# Mutating an antibody against a DUF6950 protein

The surface covered by this antibody Fv ran across a helical stretch of the target and onto neighbouring loops and strands, mixing charged side chains with hydrophobic ones. The target was a DUF6950 domain-containing protein from Betaproteobacteria.

Target sequence: MKLHDYITGHLGRPFEWGKHDCVLFAVGWLEQTTGRDFLGPYKPWGSAIEAARKVAKAGGLDLLFDQQLAPINPHRAVDGDLAIIRGTAYLFSGAHVVSVGEEGLVFKDRLEAAYAWSHQIQKEEA

Starting antibody: VH: QVQLVQSGAEVKKPGSSVKVSCKASGGNFRLYPTHWVRQAPGQGLEWMGGISPRLGTADYNQRFKGRVTITADESTSTAYMELSSLRSEDTAVYYCARTGEMDDDDELRDYWGQGTLVTVSS VL: DIVMTQTPLSLSVTPGQPASISCRSSQSPVGSFASLNLHWYLQKPGQSPQLLIYFISDRASGVPDRFSGSGSGTDFTLKISRVEAEDVGVYYCMQGDDFTLTFGQGTKLEIK

Backbone model:
Amino acid sequence: MKLHDYITGHLGRPFEWGKHDCVLFAVGWLEQTTGRDFLGPYKPWGSAIEAARKVAKAGGLDLLFDQQLAPINPHRAVDGDLAIIRGTAYLFSGAHVVSVGEEGLVFKDRLEAAYAWSHQIQKEEA
Amino acid sequence: QVQLVQSGAEVKKPGSSVKVSCKASGGNFRLYPTHWVRQAPGQGLEWMGGISPRLGTADYNQRFKGRVTITADESTSTAYMELSSLRSEDTAVYYCARTGEMDDDDELRDYWGQGTLVTVSS
Amino acid sequence: DIVMTQTPLSLSVTPGQPASISCRSSQSPVGSFASLNLHWYLQKPGQSPQLLIYFISDRASGVPDRFSGSGSGTDFTLKISRVEAEDVGVYYCMQGDDFTLTFGQGTKLEIK
């Protein structure tokens, strides 16, 4: 599935922690493209607070992804690459980064991303 | 039982530099960022910057960019903050902190150093 | 950059009376996840800051149940149902993310 189709397929989904949220949106795309289980023992969750606790126990979203994906310069990121902005996971898409929030899809200028990881260059599993 | 122990108080002249250390014992130094927060006399808490030892990257408050350098040494579990071109306005207590660490009991824990007084006077 | 604005900046309270401190973020964090990293600290005179409330409403270990936190989006509140003499100090809200922390200006609580 191409990134555009993935994003479009989520336009009408209601936000729900543990089913359709900012983390699962990014992870769903990355798992589809890489075949890896990024969340491992830290899923599932049923609330915002439970999600926050599990991410904190894992050391943050950046650690969850950095263990499996190669970091890259955000200016060189391509469509489908991962960004983290203020503790929230986004996917690069053209001039923007995209995630999901309580009111639907959320877009930011890609230049706001200070950190990025390639969805195409994977680290070896430990 | 995580503890953060900072280097001792310093008296500095304007224009010089200071480097404060923060040694961690316990917890996961690599996993959680170390932050530097200062407090001038009678003033509030001001975040200066922080470092992720795992990524080897530091983020800085724009107000201090160009004067502050934050580094970490994983082998000694020690973070450092160096502030250059000191001014009298830099007289403050400097804290290191590791915030947001989740313990084995699923309690969120913060760990703060004891503070280091840096006095800048002519 | 996010700015955290506390009101009031100073509060003088008779013991036994309630107190309320507001904290407002200049930006709503995307994905609501960052909005959950809203914490409250108490700095007692001569001490390092101590975590009081985390994730908006969870009390840190050892914190009395007279302290409560609430809020969502950009607006958060710390309440003390009955102020005691040991509650004197400066209260800070803080919003954190991966590598950045943003403190409010602080609210000094005094007993009158």

Every structure and every effect on binding described here was computed, with nothing measured in an experiment. HC and LC mark the antibody's heavy and light chains, each numbered sequentially. Each mutant was made from the best design so far, called the template, and compared with it.

## HC D103F

HC Asp103, in CDR-H3, only grazed target Lys57. Replacing it with phenylalanine was predicted to leave binding about the same, and the template stayed. The ring also just brushed Lys57, suggesting that neither side chain contributed much.

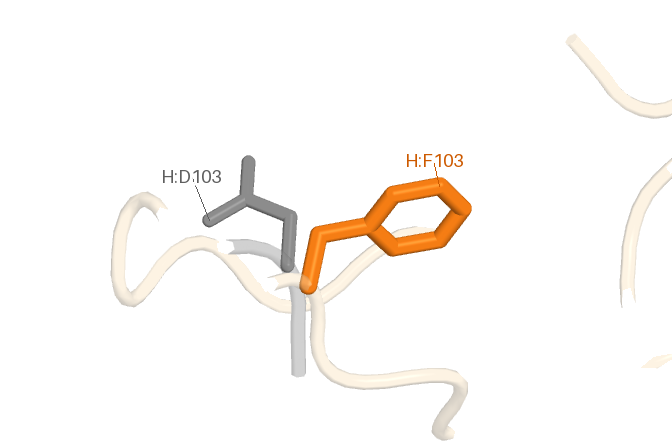
HC D103F is shown with the old side chain in gray and the new in orange, with no target residue (blue in other close-ups) near enough to draw. Each close-up shows one of several predicted models, with close polar atoms joined by dashes; a bond that most other predictions lack is treated as absent in the text.

## LC V30M

LC Val30, in CDR-L1, had no stable contact with the target when it was changed to methionine. Predicted binding hardly moved, so valine remained. Methionine found no partner either, and a backbone hydrogen bond between HC Asp106 and target Arg53 disappeared at no evident cost.

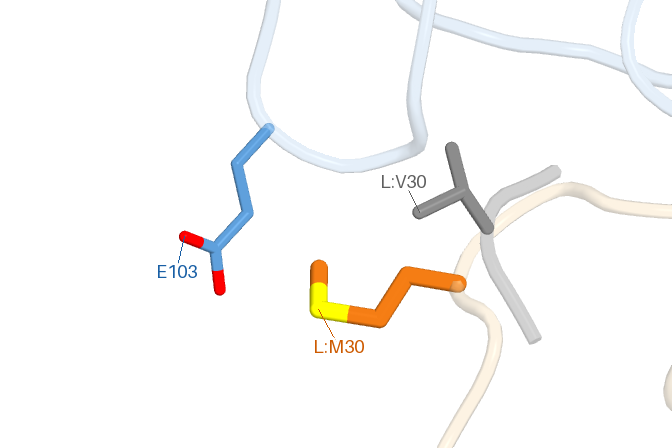
LC V30M appears near target Glu103, with the old antibody laid onto the new pose.

## HC R54S

HC Arg54, in CDR-H2, formed salt bridges with target Asp62 and Asp66 and lay against Leu63. Shortening it to serine was predicted to impair binding, and the mutant was dropped. Its pose was too uncertain for contacts to be read, but a short, neutral side chain probably could not replace arginine's pairing with this acidic helix.

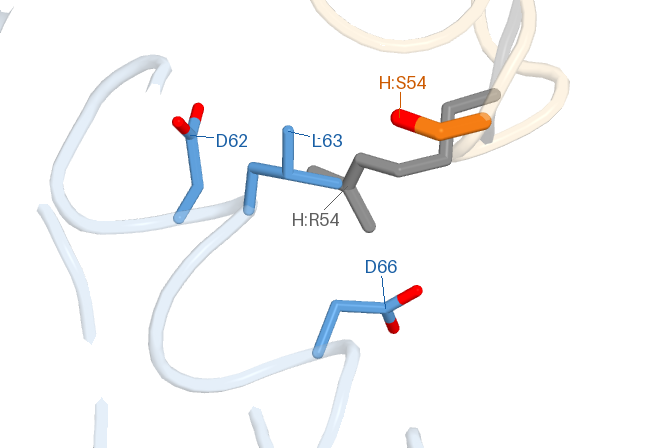
HC R54S is shown beside target Asp62, Leu63 and Asp66.

## HC R54I

The same arginine, spanning target Asp62, Leu63 and Asp66, was next changed to isoleucine. This was predicted to impair binding severely, so arginine stayed. Again no reliable pose emerged. Both replacements removed the positive charge, and isoleucine may have fared worse because it could not even offer the carboxylates a hydrogen bond.

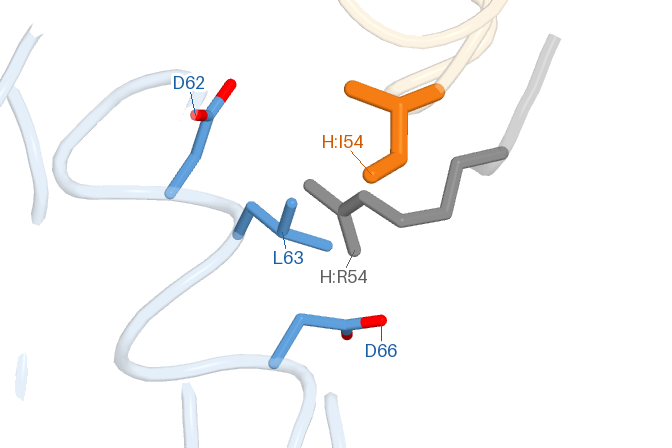
HC R54I is drawn with target Asp62, Leu63 and Asp66.

## LC P29S and LC F33L

This mutant changed two CDR-L1 residues. LC Pro29, which had no lasting target contact, became serine. LC Phe33, which rested against target Trp17, Ala51, Ala52 and Val55, became leucine. Together the mutations were predicted to improve binding, and both entered the template.

LC Ser29 hydrogen-bonded to target Arg86, as did nearby LC Gln27. LC Leu33 kept the ring's partners and added target Val23. Leucine may have fitted this hydrophobic pocket better, and losing proline may have freed the loop, but this mutant could not separate the two effects.

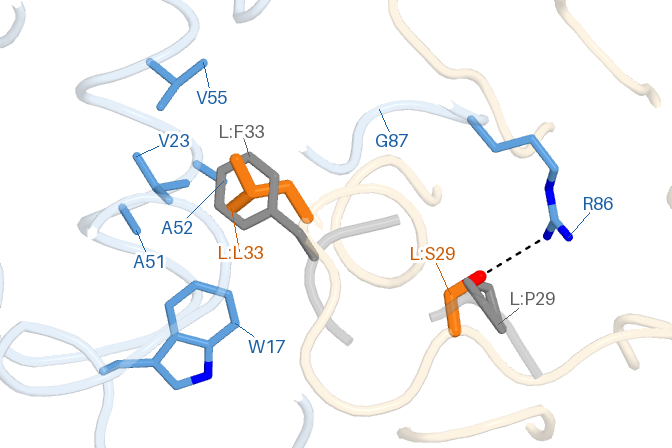
LC P29S and F33L are shown with target Trp17, Val23, Ala51, Ala52, Val55, Arg86 and Gly87.

## LC D97Y

LC Asp97, in CDR-L3, sat against target Arg86. A tyrosine here was predicted to impair binding and was not kept.

Tyrosine still touched Arg86, but LC Ile2 no longer did. HC Leu55 also lost contact with target Trp117, and HC Asp59 its packing against target Tyr115. The bulky ring may have nudged the antibody out of position, while also removing a negative charge beside the arginine.

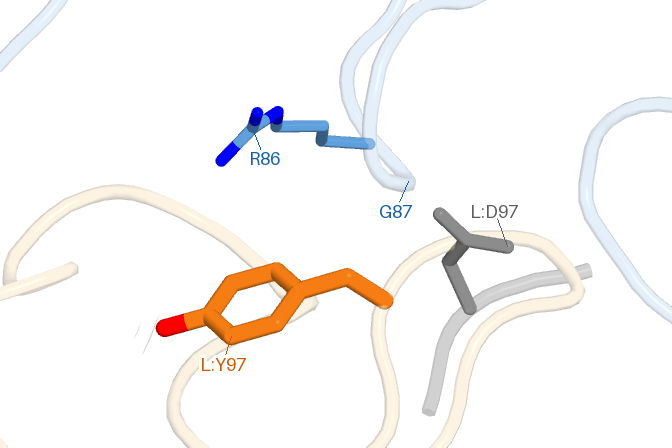
LC D97Y appears next to target Arg86 and Gly87.

## HC P33T

HC Pro33, in CDR-H1, made no consistent contact with the target. Its mutation to threonine was predicted to improve binding, and this mutant became the template. Threonine made no consistent contact either, so the contacts did not explain the gain. An effect on loop shape was one possibility.

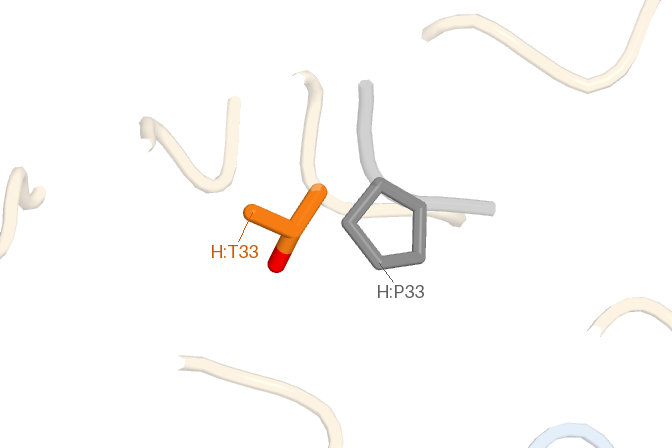
HC P33T is shown with no target residue close enough to draw.

## LC L36S

LC Leu36, in CDR-L1, leaned on target Ala48 and Ala52. Swapping it for serine was predicted to improve binding, and the mutation was carried forward.

Serine hydrogen-bonded to the backbone of target Ala48 and Ile49 and nestled against Ile49. Along the same loop, LC Ser32 gained hydrogen bonds to the backbone of target Arg86 and Gly87, and LC Leu33 reached target Leu61. Backbone groups near the end of a helix often lack partners, so a small hydroxyl probably suited this spot and let the loop settle closer.

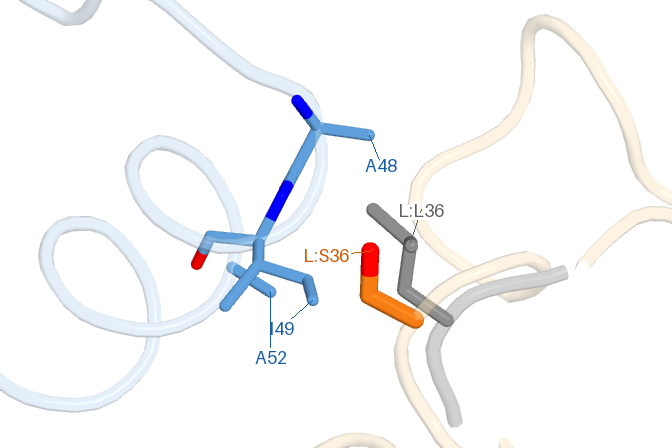
LC L36S is drawn beside target Ala48, Ile49 and Ala52.

## LC L33S

LC Leu33 now sat among target Trp17, Val23, Ala51, Val55 and Leu61, with its backbone hydrogen-bonded to that of Gly87. Serine in its place was predicted to impair binding greatly, and leucine was retained.

The serine touched only target Ala52. LC Ser32 lost its bonds to the backbone of target Arg86 and Gly87, and LC Val30 lost contact with target Glu102. A new hydrogen bond from LC Thr100 to Arg86 did not compensate. Emptying the hydrophobic pocket likely deprived the loop of its anchor.

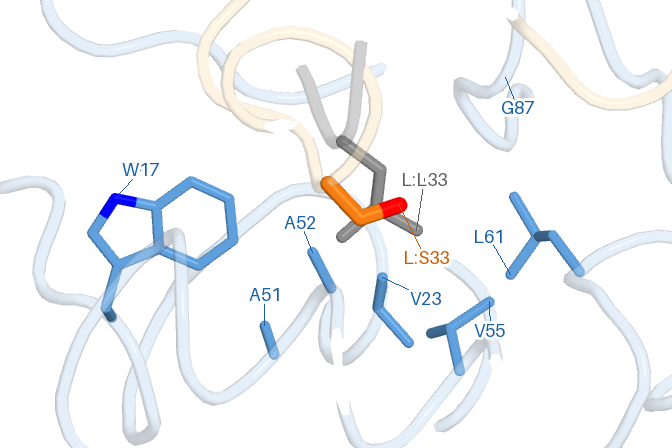
LC L33S is shown among target Trp17, Val23, Ala51, Ala52, Val55, Leu61 and Gly87.

## LC A34H

LC Ala34, in CDR-L1, made only glancing contact with target Arg86 and Gly87. Histidine at this position was predicted to impair binding, leaving the template unchanged.

Its own contact was just as faint, but LC Ser32 lost its hydrogen bonds to target Thr88 and to the backbone of Arg86 and Gly87. The larger side chain seemed to disturb the loop without adding anything in return.

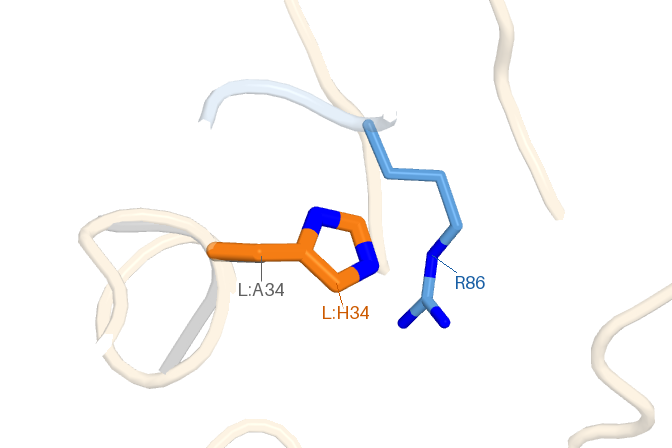
LC A34H appears beside target Arg86.

## HC D106E

HC Asp106, in CDR-H3, made a salt bridge with target Lys57 and a backbone hydrogen bond with target Arg53. Lengthening it to glutamate had little effect on predicted binding, and aspartate stayed. Glutamate preserved both interactions, presumably because the flexible lysine could meet an acid of either length.

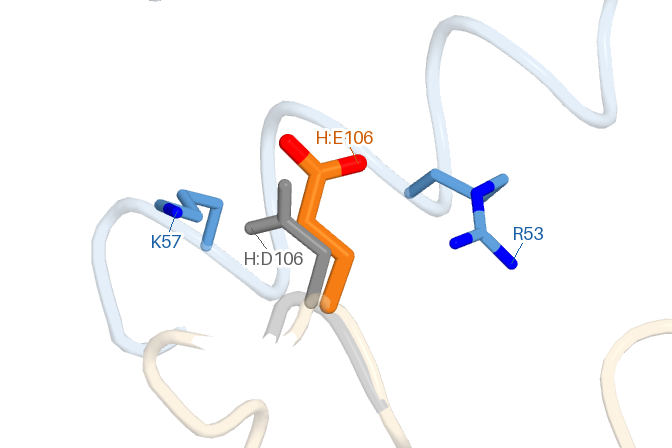
HC D106E is drawn with target Arg53 and Lys57.

## HC D104Y

HC Asp104, also in CDR-H3, lay just within reach of target Lys57. With tyrosine there, binding was predicted to be essentially unchanged, and the mutant was set aside. Tyrosine had no stable target contact, which suggested a peripheral position. Elsewhere, LC Ser29 regained a hydrogen bond to target Arg86 without apparent benefit.

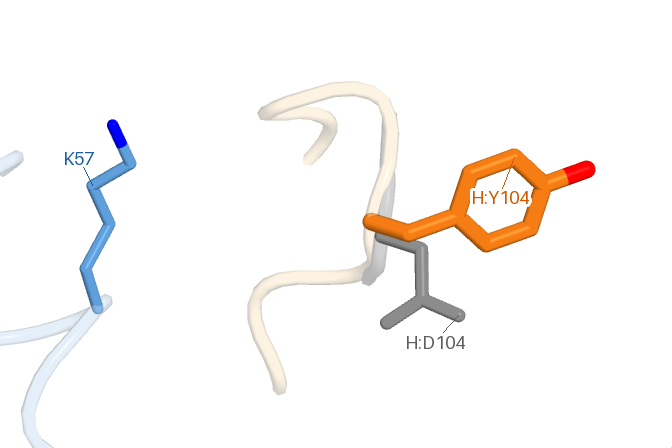
HC D104Y is shown near target Lys57.

## LC S32L

LC Ser32 tied CDR-L1 to the target through hydrogen bonds with Thr88 and the backbone of Arg86 and Gly87. Changing it to leucine was predicted to impair binding, so serine was kept.

Leucine touched Thr88, but its side chain could form no hydrogen bonds. Contacts also vanished between LC Leu33 and target Leu61, LC Val30 and target Glu102, and HC Leu55 and target Pro71. Trading a hydroxyl for bulk probably loosened the fit well beyond this residue.

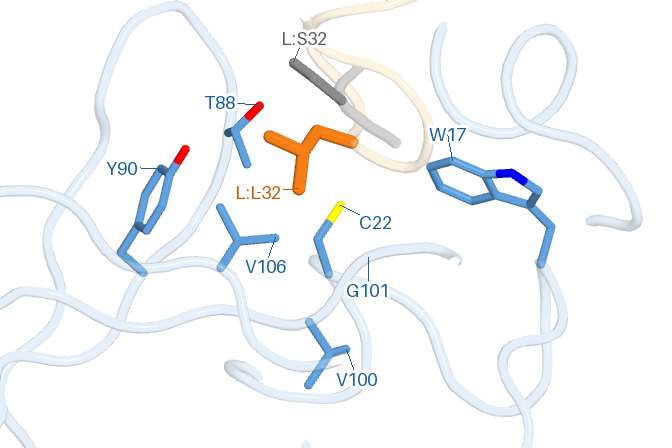
LC S32L appears with target Trp17, Cys22, Thr88, Tyr90, Val100, Gly101 and Val106.

## LC L33F

This mutation returned LC Leu33 to the starting phenylalanine, in the pocket lined by target Trp17, Val23, Ala51, Val55 and Leu61. It was predicted to impair binding sharply, and leucine stayed.

The ring touched all of those residues and Ala52 as well, yet LC Ser32 lost its bonds to the backbone of target Arg86 and Gly87. Phenylalanine was probably too large to let the loop seat closely, just as serine had been too small to anchor it. This isolated an advantage for leucine in the current template, though it did not settle what LC P29S had contributed earlier.

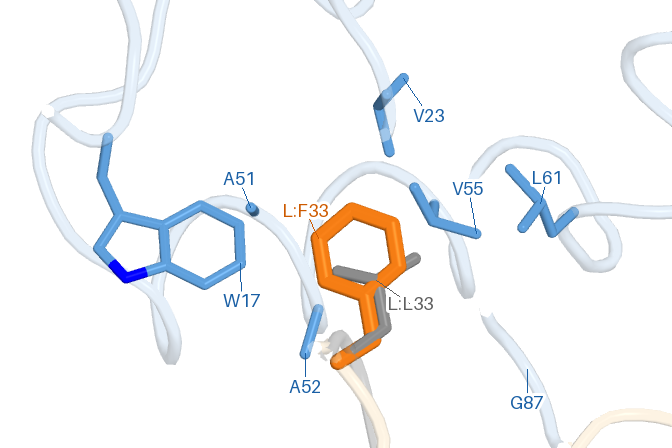
LC L33F is drawn among target Trp17, Val23, Ala51, Ala52, Val55, Leu61 and Gly87.

## The final design: HC P33T with LC P29S, F33L and L36S

The best design carried these four mutations and was predicted to bind far better than the starting antibody.

Final antibody: VH: QVQLVQSGAEVKKPGSSVKVSCKASGGNFRLYTTHWVRQAPGQGLEWMGGISPRLGTADYNQRFKGRVTITADESTSTAYMELSSLRSEDTAVYYCARTGEMDDDDELRDYWGQGTLVTVSS VL: DIVMTQTPLSLSVTPGQPASISCRSSQSSVGSLASSNLHWYLQKPGQSPQLLIYFISDRASGVPDRFSGSGSGTDFTLKISRVEAEDVGVYYCMQGDDFTLTFGQGTKLEIK

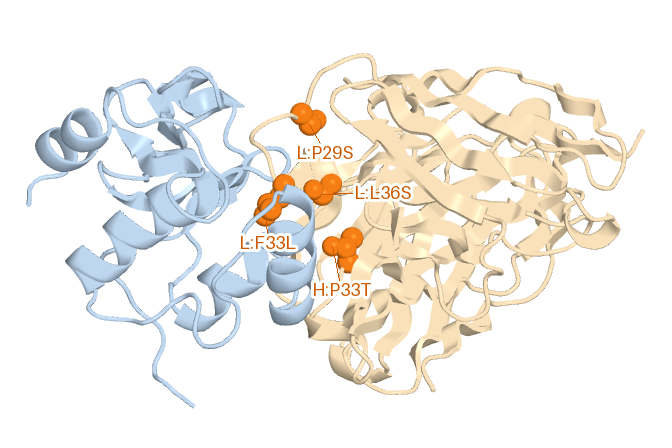
The whole final complex shows the target in pale blue and the antibody in pale orange, with side chains that differ from the start as orange spheres.

## What this target wanted from a binder

The predictions favored a closely seated CDR-L1. That meant a medium-sized hydrophobic side chain, LC Leu33, in the pocket around target Trp17, Val23, Val55 and Leu61. It also meant small hydrogen-bonding residues on either side: LC Ser32 for target Arg86 through Thr88, and LC Ser36 for the backbone of target Ala48 and Ile49.

On the heavy chain, they favored a positive charge, HC Arg54, opposite target Asp62 and Asp66, and accepted either acid at HC position 106 opposite target Lys57. Threonine was preferred to proline at HC position 33, for unclear reasons. Larger side chains at HC positions 103 and 104 and LC position 30 brought no predicted gain.

The changes to avoid, according to the predictions, were removing the charge of HC Arg54, underfilling or overfilling the pocket at LC position 33, and putting bulky residues at LC positions 32, 34 or 97. Added bulk there often preserved local contact while costing interactions elsewhere in the interface.